Side-chain replacements in a minibinder against a GxxExxY protein

The binder covers a mixed surface on its target, a GxxExxY protein from candidate-phylum bacteria: an extended segment near the N terminus, a helix with exposed aromatic side chains, and a strand near the C terminus.

Target sequence: MATNNTNKKHTVSVKVIYPELSYQIVGILFNAHKELGMYAREKQYGDYIEKALKENGVICEREFDIGGSGNIVDFLIENKIVLELKTVKEMPQDNFRQIQNYLQQTKKRLGILVNFQESHLQPKRIIRIDNV

Starting binder, three helices in 67 residues: NTEEELEALLEEMEKAAKNSSNPKALIMFLAAAQEFRQENDLTPEQQERLQKEMRKVRRKYFKLMDQ

In silico complex, binder last:
């Protein structure tokens, strides 16, 4: 099995935001999906994820109320990443806008949106748009 | 320019989808692709090419993790 060696002439200089933390989170999301299947309740995925984050020494705030606004994000992880969980058959069309609003309000750079009611989990990365 | 950067990214993703046994590398390529898509104004043709390679990388990742 060949290791992936970066070729400097052809390497894209795209930097991934919070690469180690986001990989750690994605691994936990995949494990939650594998262990619980695609039809668990959202709370069950949340409980699994919170436990796994704590076991890995990752600080999180669950059901974080953005500045007392009544807008609740499912997780704020290491004060860096907003994580939103869904357990829906069809994703709402405005998910990107919703997560952007959360990122703007929390002043965080990265959101991860995941729908567990999928046979192959596809966590989505959403980067805050910096408005002027 | 954006097309040159896209081609380089697609080439690396294709290599990874075919040859990688490293699930972290696969996830990082998906992350890079998603950030590239958001940070650049891609034409519909460019977006289709990127989506196609992302699907290949995702399939490889799930294949590795299902074992």

Binder helix 2 supplies most of the starting contacts, with helices 1 and 3 alongside. Each trial is compared with the template, the best design so far. All structures, gains and losses described here are computed rather than measured.

Trial 1. Methionine in place of Ala8 weakens predicted binding. The alanine, in helix 1, only grazes target His10 and Val12. The variant cannot be placed reliably on the target, so crowding by the longer side chain is only a possibility.

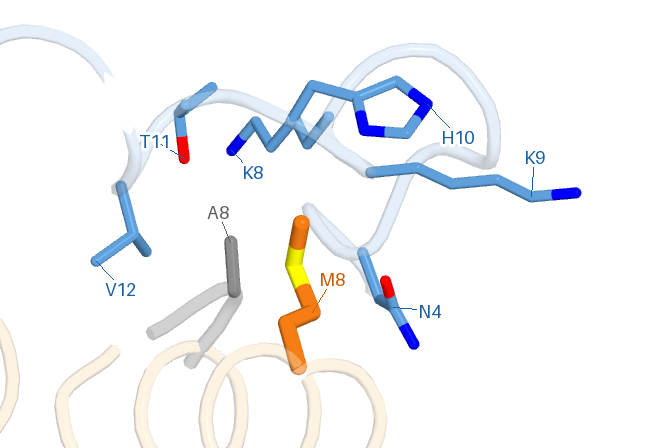
Methionine (orange) in place of Ala8 (gray), with target residues including His10 and Val12 in blue. Here and below, any dashes link polar atoms that lie close in one sampled model; the text counts only contacts that most of the models share.

Trial 2. With phenylalanine in place of Arg58, the modelled interaction gets weaker. This helix 3 arginine lies against target Gln122 and hydrogen-bonds to it. No dependable complex emerges, but a phenyl ring cannot make that bond, which may explain the loss.

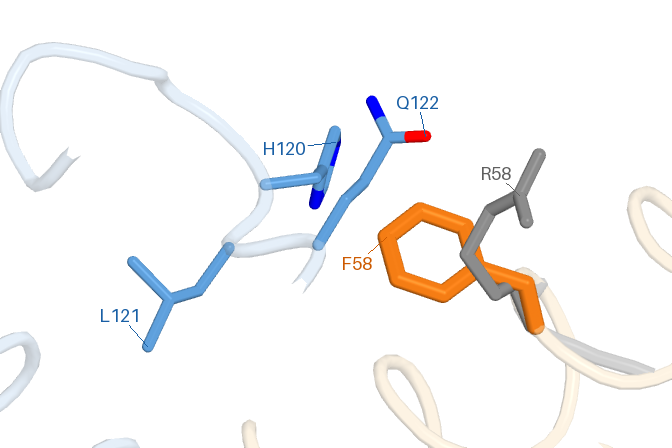
Phenylalanine in place of Arg58, overlaid on the template pose near target His120, Leu121 and Gln122.

Trial 3. Asparagine in place of Glu12, leucine in place of Pro23 and tyrosine in place of Glu35 are together expected to hurt. The first two positions hardly reach the target. Glu35, in helix 2, forms a salt bridge with target Arg125 and a hydrogen bond to the Ile17 backbone. Losing its charge is a plausible cause, though the variant's placement is uncertain.

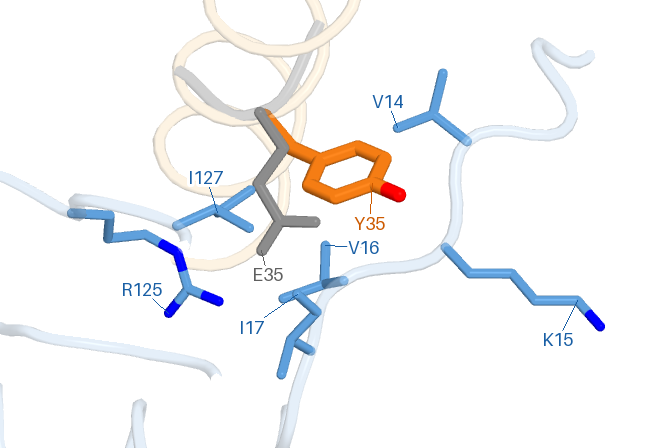
Tyrosine in place of Glu35, overlaid on the template pose near target Val16, Ile17 and Arg125.

Trial 4. Tyrosine in place of Leu9 gives weaker predicted binding. The helix 1 leucine rests against target Val12. A larger, more polar ring may suit this aliphatic contact poorly, although no trustworthy structure shows it.

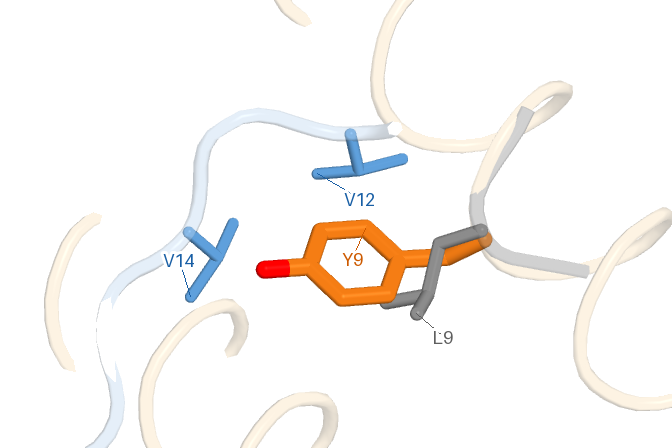
Tyrosine in place of Leu9, overlaid on the template pose near target Val12 and Val14.

Trial 5. Tryptophan in place of Pro23 is expected to hurt. Proline, at the start of helix 2, just brushes target Tyr23. The tryptophan's contacts are unresolved, leaving the loss unexplained.

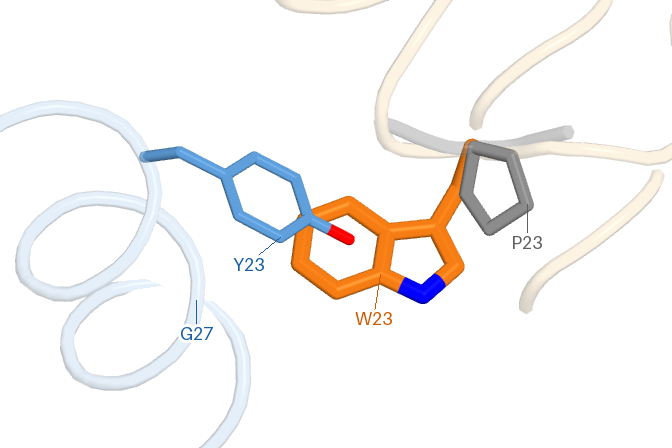
Tryptophan in place of Pro23, overlaid on the template pose near target Tyr23 and Gly27.

Trial 6. Glutamate in place of Ala31, asparagine in place of Gln34 and leucine in place of Tyr61 weaken the modelled interaction. In the template, Ala31 nestles against target Val16 and Arg125, Gln34 bonds to the Arg125 backbone, and Tyr61 meets target Phe30. The variant has no well-defined binding mode. Crowding at 31, shorter reach at 34 or the lost ring at 61 could each contribute.

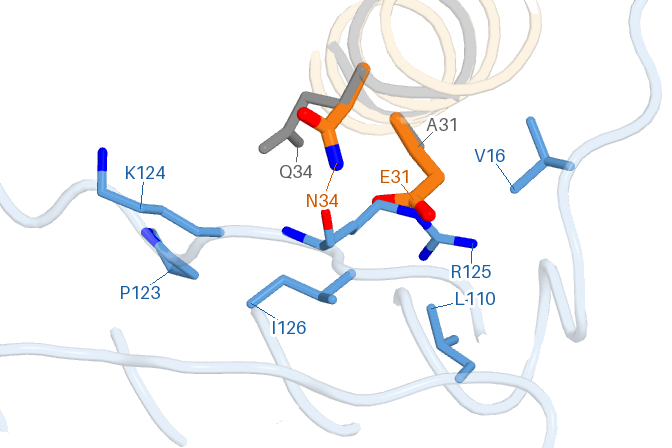
Glutamate in place of Ala31 and asparagine in place of Gln34, overlaid on the template pose near target Val16, Lys124 and Arg125.

Trial 7. With leucine in place of Pro23, glutamine in place of Phe29 and phenylalanine in place of Glu35, predicted binding is weaker. Pro23 is peripheral and Phe29 has no lasting target contact. As in trial 3, the new placement is uncertain and the acid facing target Arg125 is gone, but both trials also share Leu23, so neither isolates the cause.

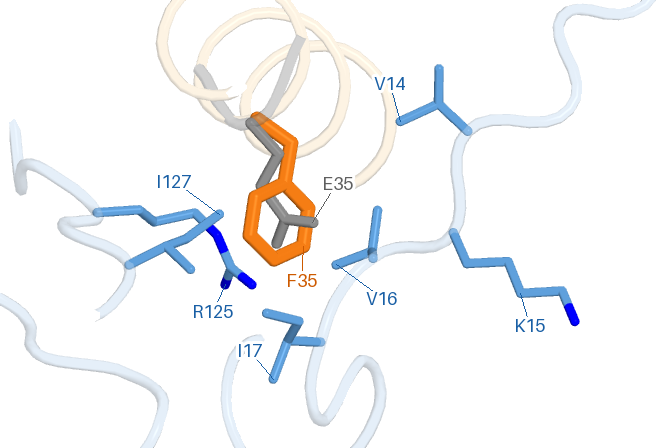
Phenylalanine in place of Glu35, overlaid on the template pose near target Ile17, Arg125 and Ile127.

Trial 8. Aspartate in place of Glu35 makes the modelled interaction much stronger. The shorter acid keeps the links to target Arg125 and the Ile17 backbone, while no longer resting on Val16. Binder Gln38 gains a hydrogen bond to the Arg125 backbone, and binder Glu39 now pairs with target Arg109 and touches Ile127. Contacts from binder Lys24 to target Glu20 and from Gln38 to target Phe96 disappear. One less methylene may let helix 2 settle better against the strand. This variant becomes the template.

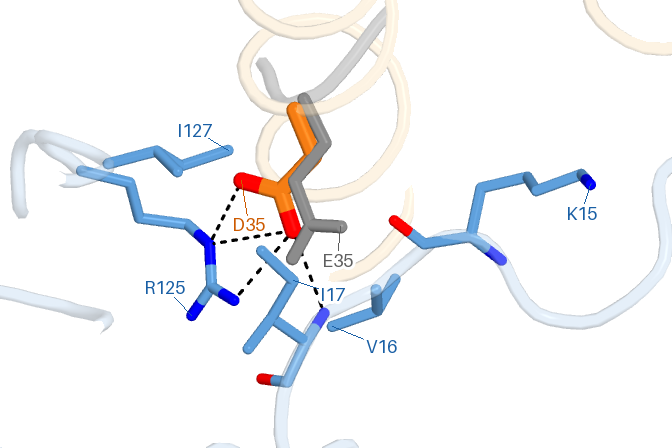
Aspartate in place of Glu35, with target Ile17, Arg125 and Ile127.

Trial 9. Lysine in place of Asp35 is expected to hurt greatly. No reliable complex is obtained, but the chemistry suggests a reason: lysine cannot accept a backbone hydrogen bond from target Ile17, and it would bring positive charge toward Arg125.

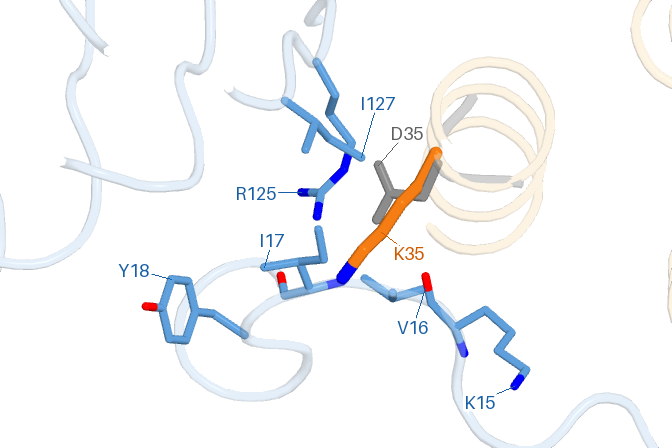
Lysine in place of Asp35, overlaid on the template pose near target Ile17 and Arg125.

Trial 10. Methionine in place of Gln34 and glutamate in place of Asp35 leave predicted binding far weaker. The new contacts are uncertain, but methionine lacks the amide that bonds to the backbone of target Arg125. Its own cost is unknown, since undoing trial 8 could account for the loss.

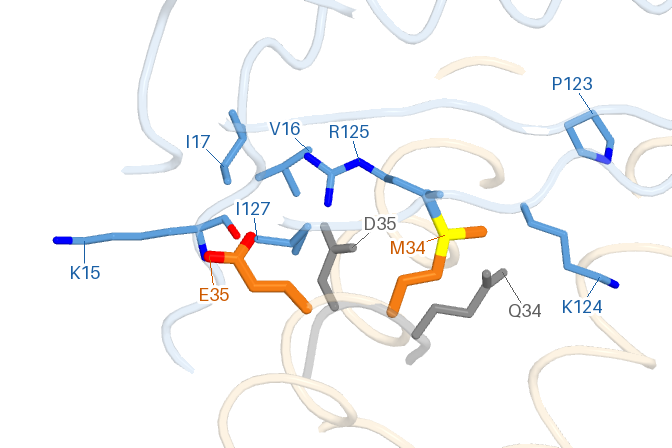
Glutamate in place of Asp35 and methionine in place of Gln34, with target Ile17, Lys124 and Arg125.

Trial 11. With glycine in place of Ala31, the modelled interaction gets much weaker. Alanine sits against target Arg125, whereas the variant binds in another orientation, with glycine skimming target Glu78 and Lys80. Removing the methyl group probably costs both packing and helix stability.

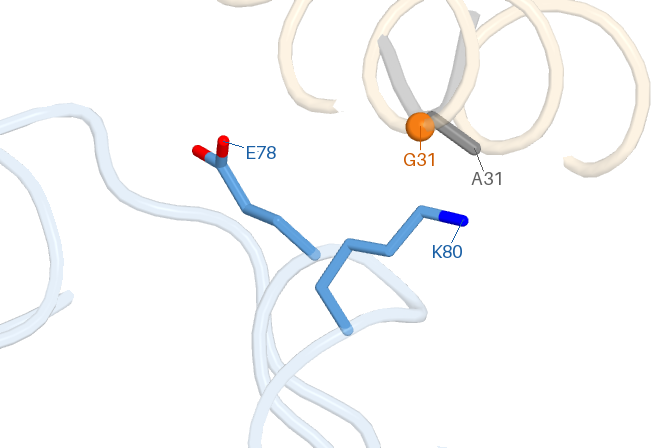
Glycine in place of Ala31, with the template overlaid on the new pose near target Glu78 and Lys80.

Trial 12. Glutamate in place of Ala8, arginine in place of Glu39 and methionine in place of Tyr61 strengthen predicted binding. Glu8 makes fuller contact with target Val12. Arg39 gives up the salt bridge to target Arg109, now a nearby like charge, but lies along target Ile17 and bonds to the Lys15 backbone. Met61 loses tyrosine's hydrogen bond to the backbone of target Leu121 but still covers Phe30, joined by binder Met65. No single replacement can take the credit, and all three enter the template.

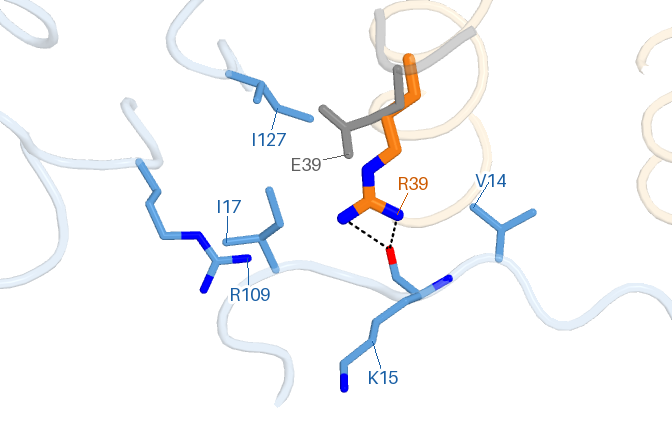
Arginine in place of Glu39, with target Lys15, Ile17 and Arg109.

Trial 13. Lysine in place of Arg39 sharply weakens the modelled interaction. The variant finds no convincing placement, so positive charge alone seems insufficient. Arginine's flat guanidinium may offset repulsion from target Arg109 through contacts with Ile17 and Lys15 that lysine cannot match.

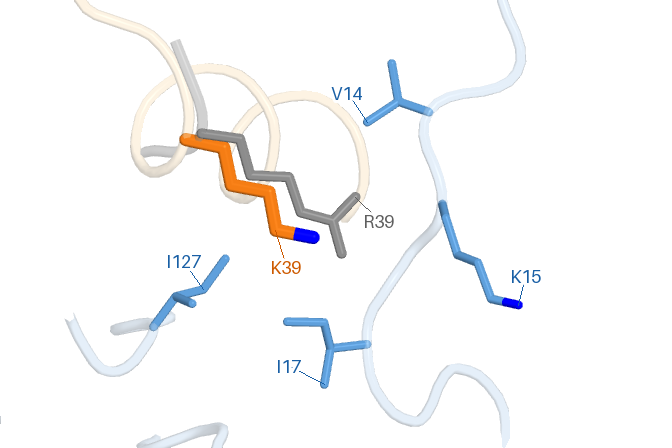
Lysine in place of Arg39, overlaid on the template pose near target Lys15 and Ile17.

Trial 14. Tyrosine in place of Glu5 and threonine in place of Lys24 are expected to hurt severely. In the template, Glu5 has no regular target partner, while Lys24 lies against target Tyr23. The variant sits differently, with Tyr5 on target His10 and Thr24 just reaching target Phe96 and Lys124. Short, branched threonine may be a poor substitute on the Tyr23 ring, but the two effects cannot be separated.

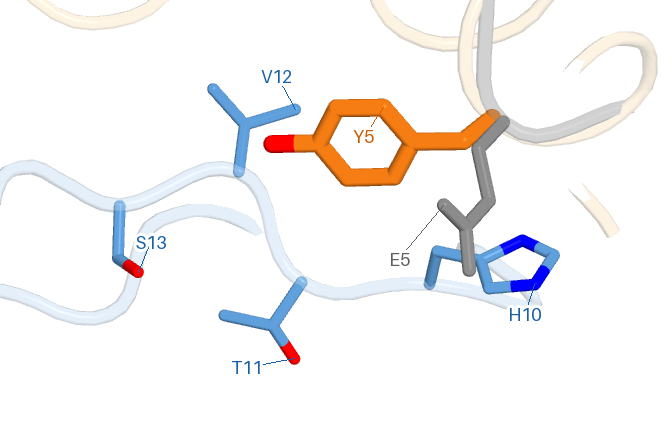
Tyrosine in place of Glu5, with the template overlaid on the new pose near target His10 and Val12.

Trial 15. Valine in place of Leu9 weakens predicted binding. In this template leucine touches target Val14. Valine, one carbon shorter, keeps no consistent contact, which suggests that reach matters as well as hydrophobicity.

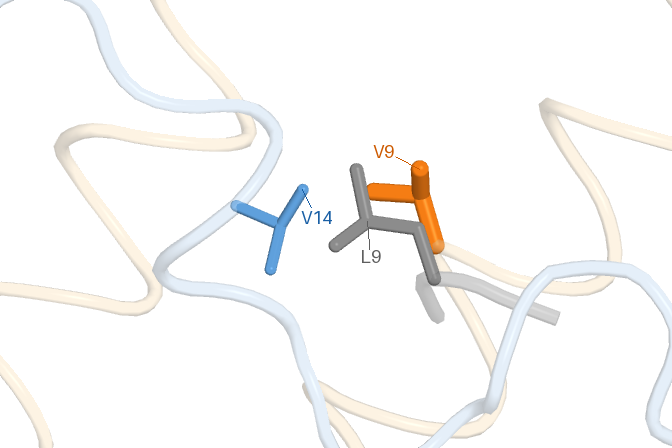
Valine in place of Leu9, with target Val14.

Trial 16. Aspartate in place of Ser21 and leucine in place of Phe29 are together expected to help. Neither loop position 21 nor helix 2 position 29 holds a persistent target contact before or after, so the contacts do not explain the gain. Both replacements are kept.

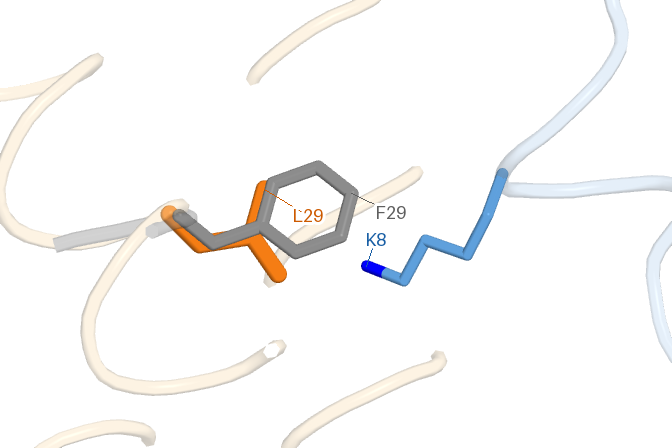
Leucine in place of Phe29, with target Lys8.

The best design is that of trial 16, with far stronger predicted binding than the start. It carries Glu8, Asp21, Leu29, Asp35, Arg39 and Met61.

Final sequence: NTEEELEELLEEMEKAAKNSDNPKALIMLLAAAQDFRQRNDLTPEQQERLQKEMRKVRRKMFKLMDQ

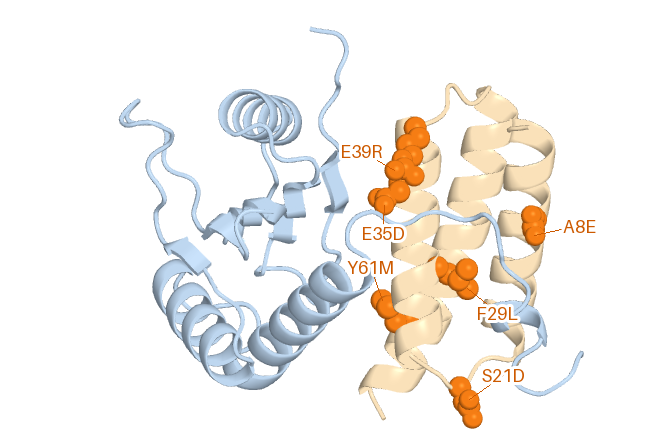
The final complex, with the target pale blue, the binder pale orange and side chains that differ from the start as orange spheres.

The predictions favor an interface centred on binder helix 2. The clearest preference is a short acid at 35, linking target Arg125 and the Ile17 backbone. Alanine is preferred to glycine at 31, and arginine to lysine at 39, where it rests on target Ile17, although its bond to Lys15 is absent from the final model. Glutamines at 34 and 38 hydrogen-bond to the target strand's backbone, while Lys24, Ile27 and Met28 cover target Tyr23; none of these is varied alone.

On the flanks, the favored design sets Leu9 against target Val14, Arg58 against Gln122, Met61 and Met65 against Phe30, and Phe62 against His120 and Leu121. The predictions argue against lysine at 35 or 39, glycine at 31, valine or tyrosine at 9, phenylalanine at 58, methionine at 8 and tryptophan at 23. Aromatic residues at 35 also fare poorly, though they are tested only alongside other replacements.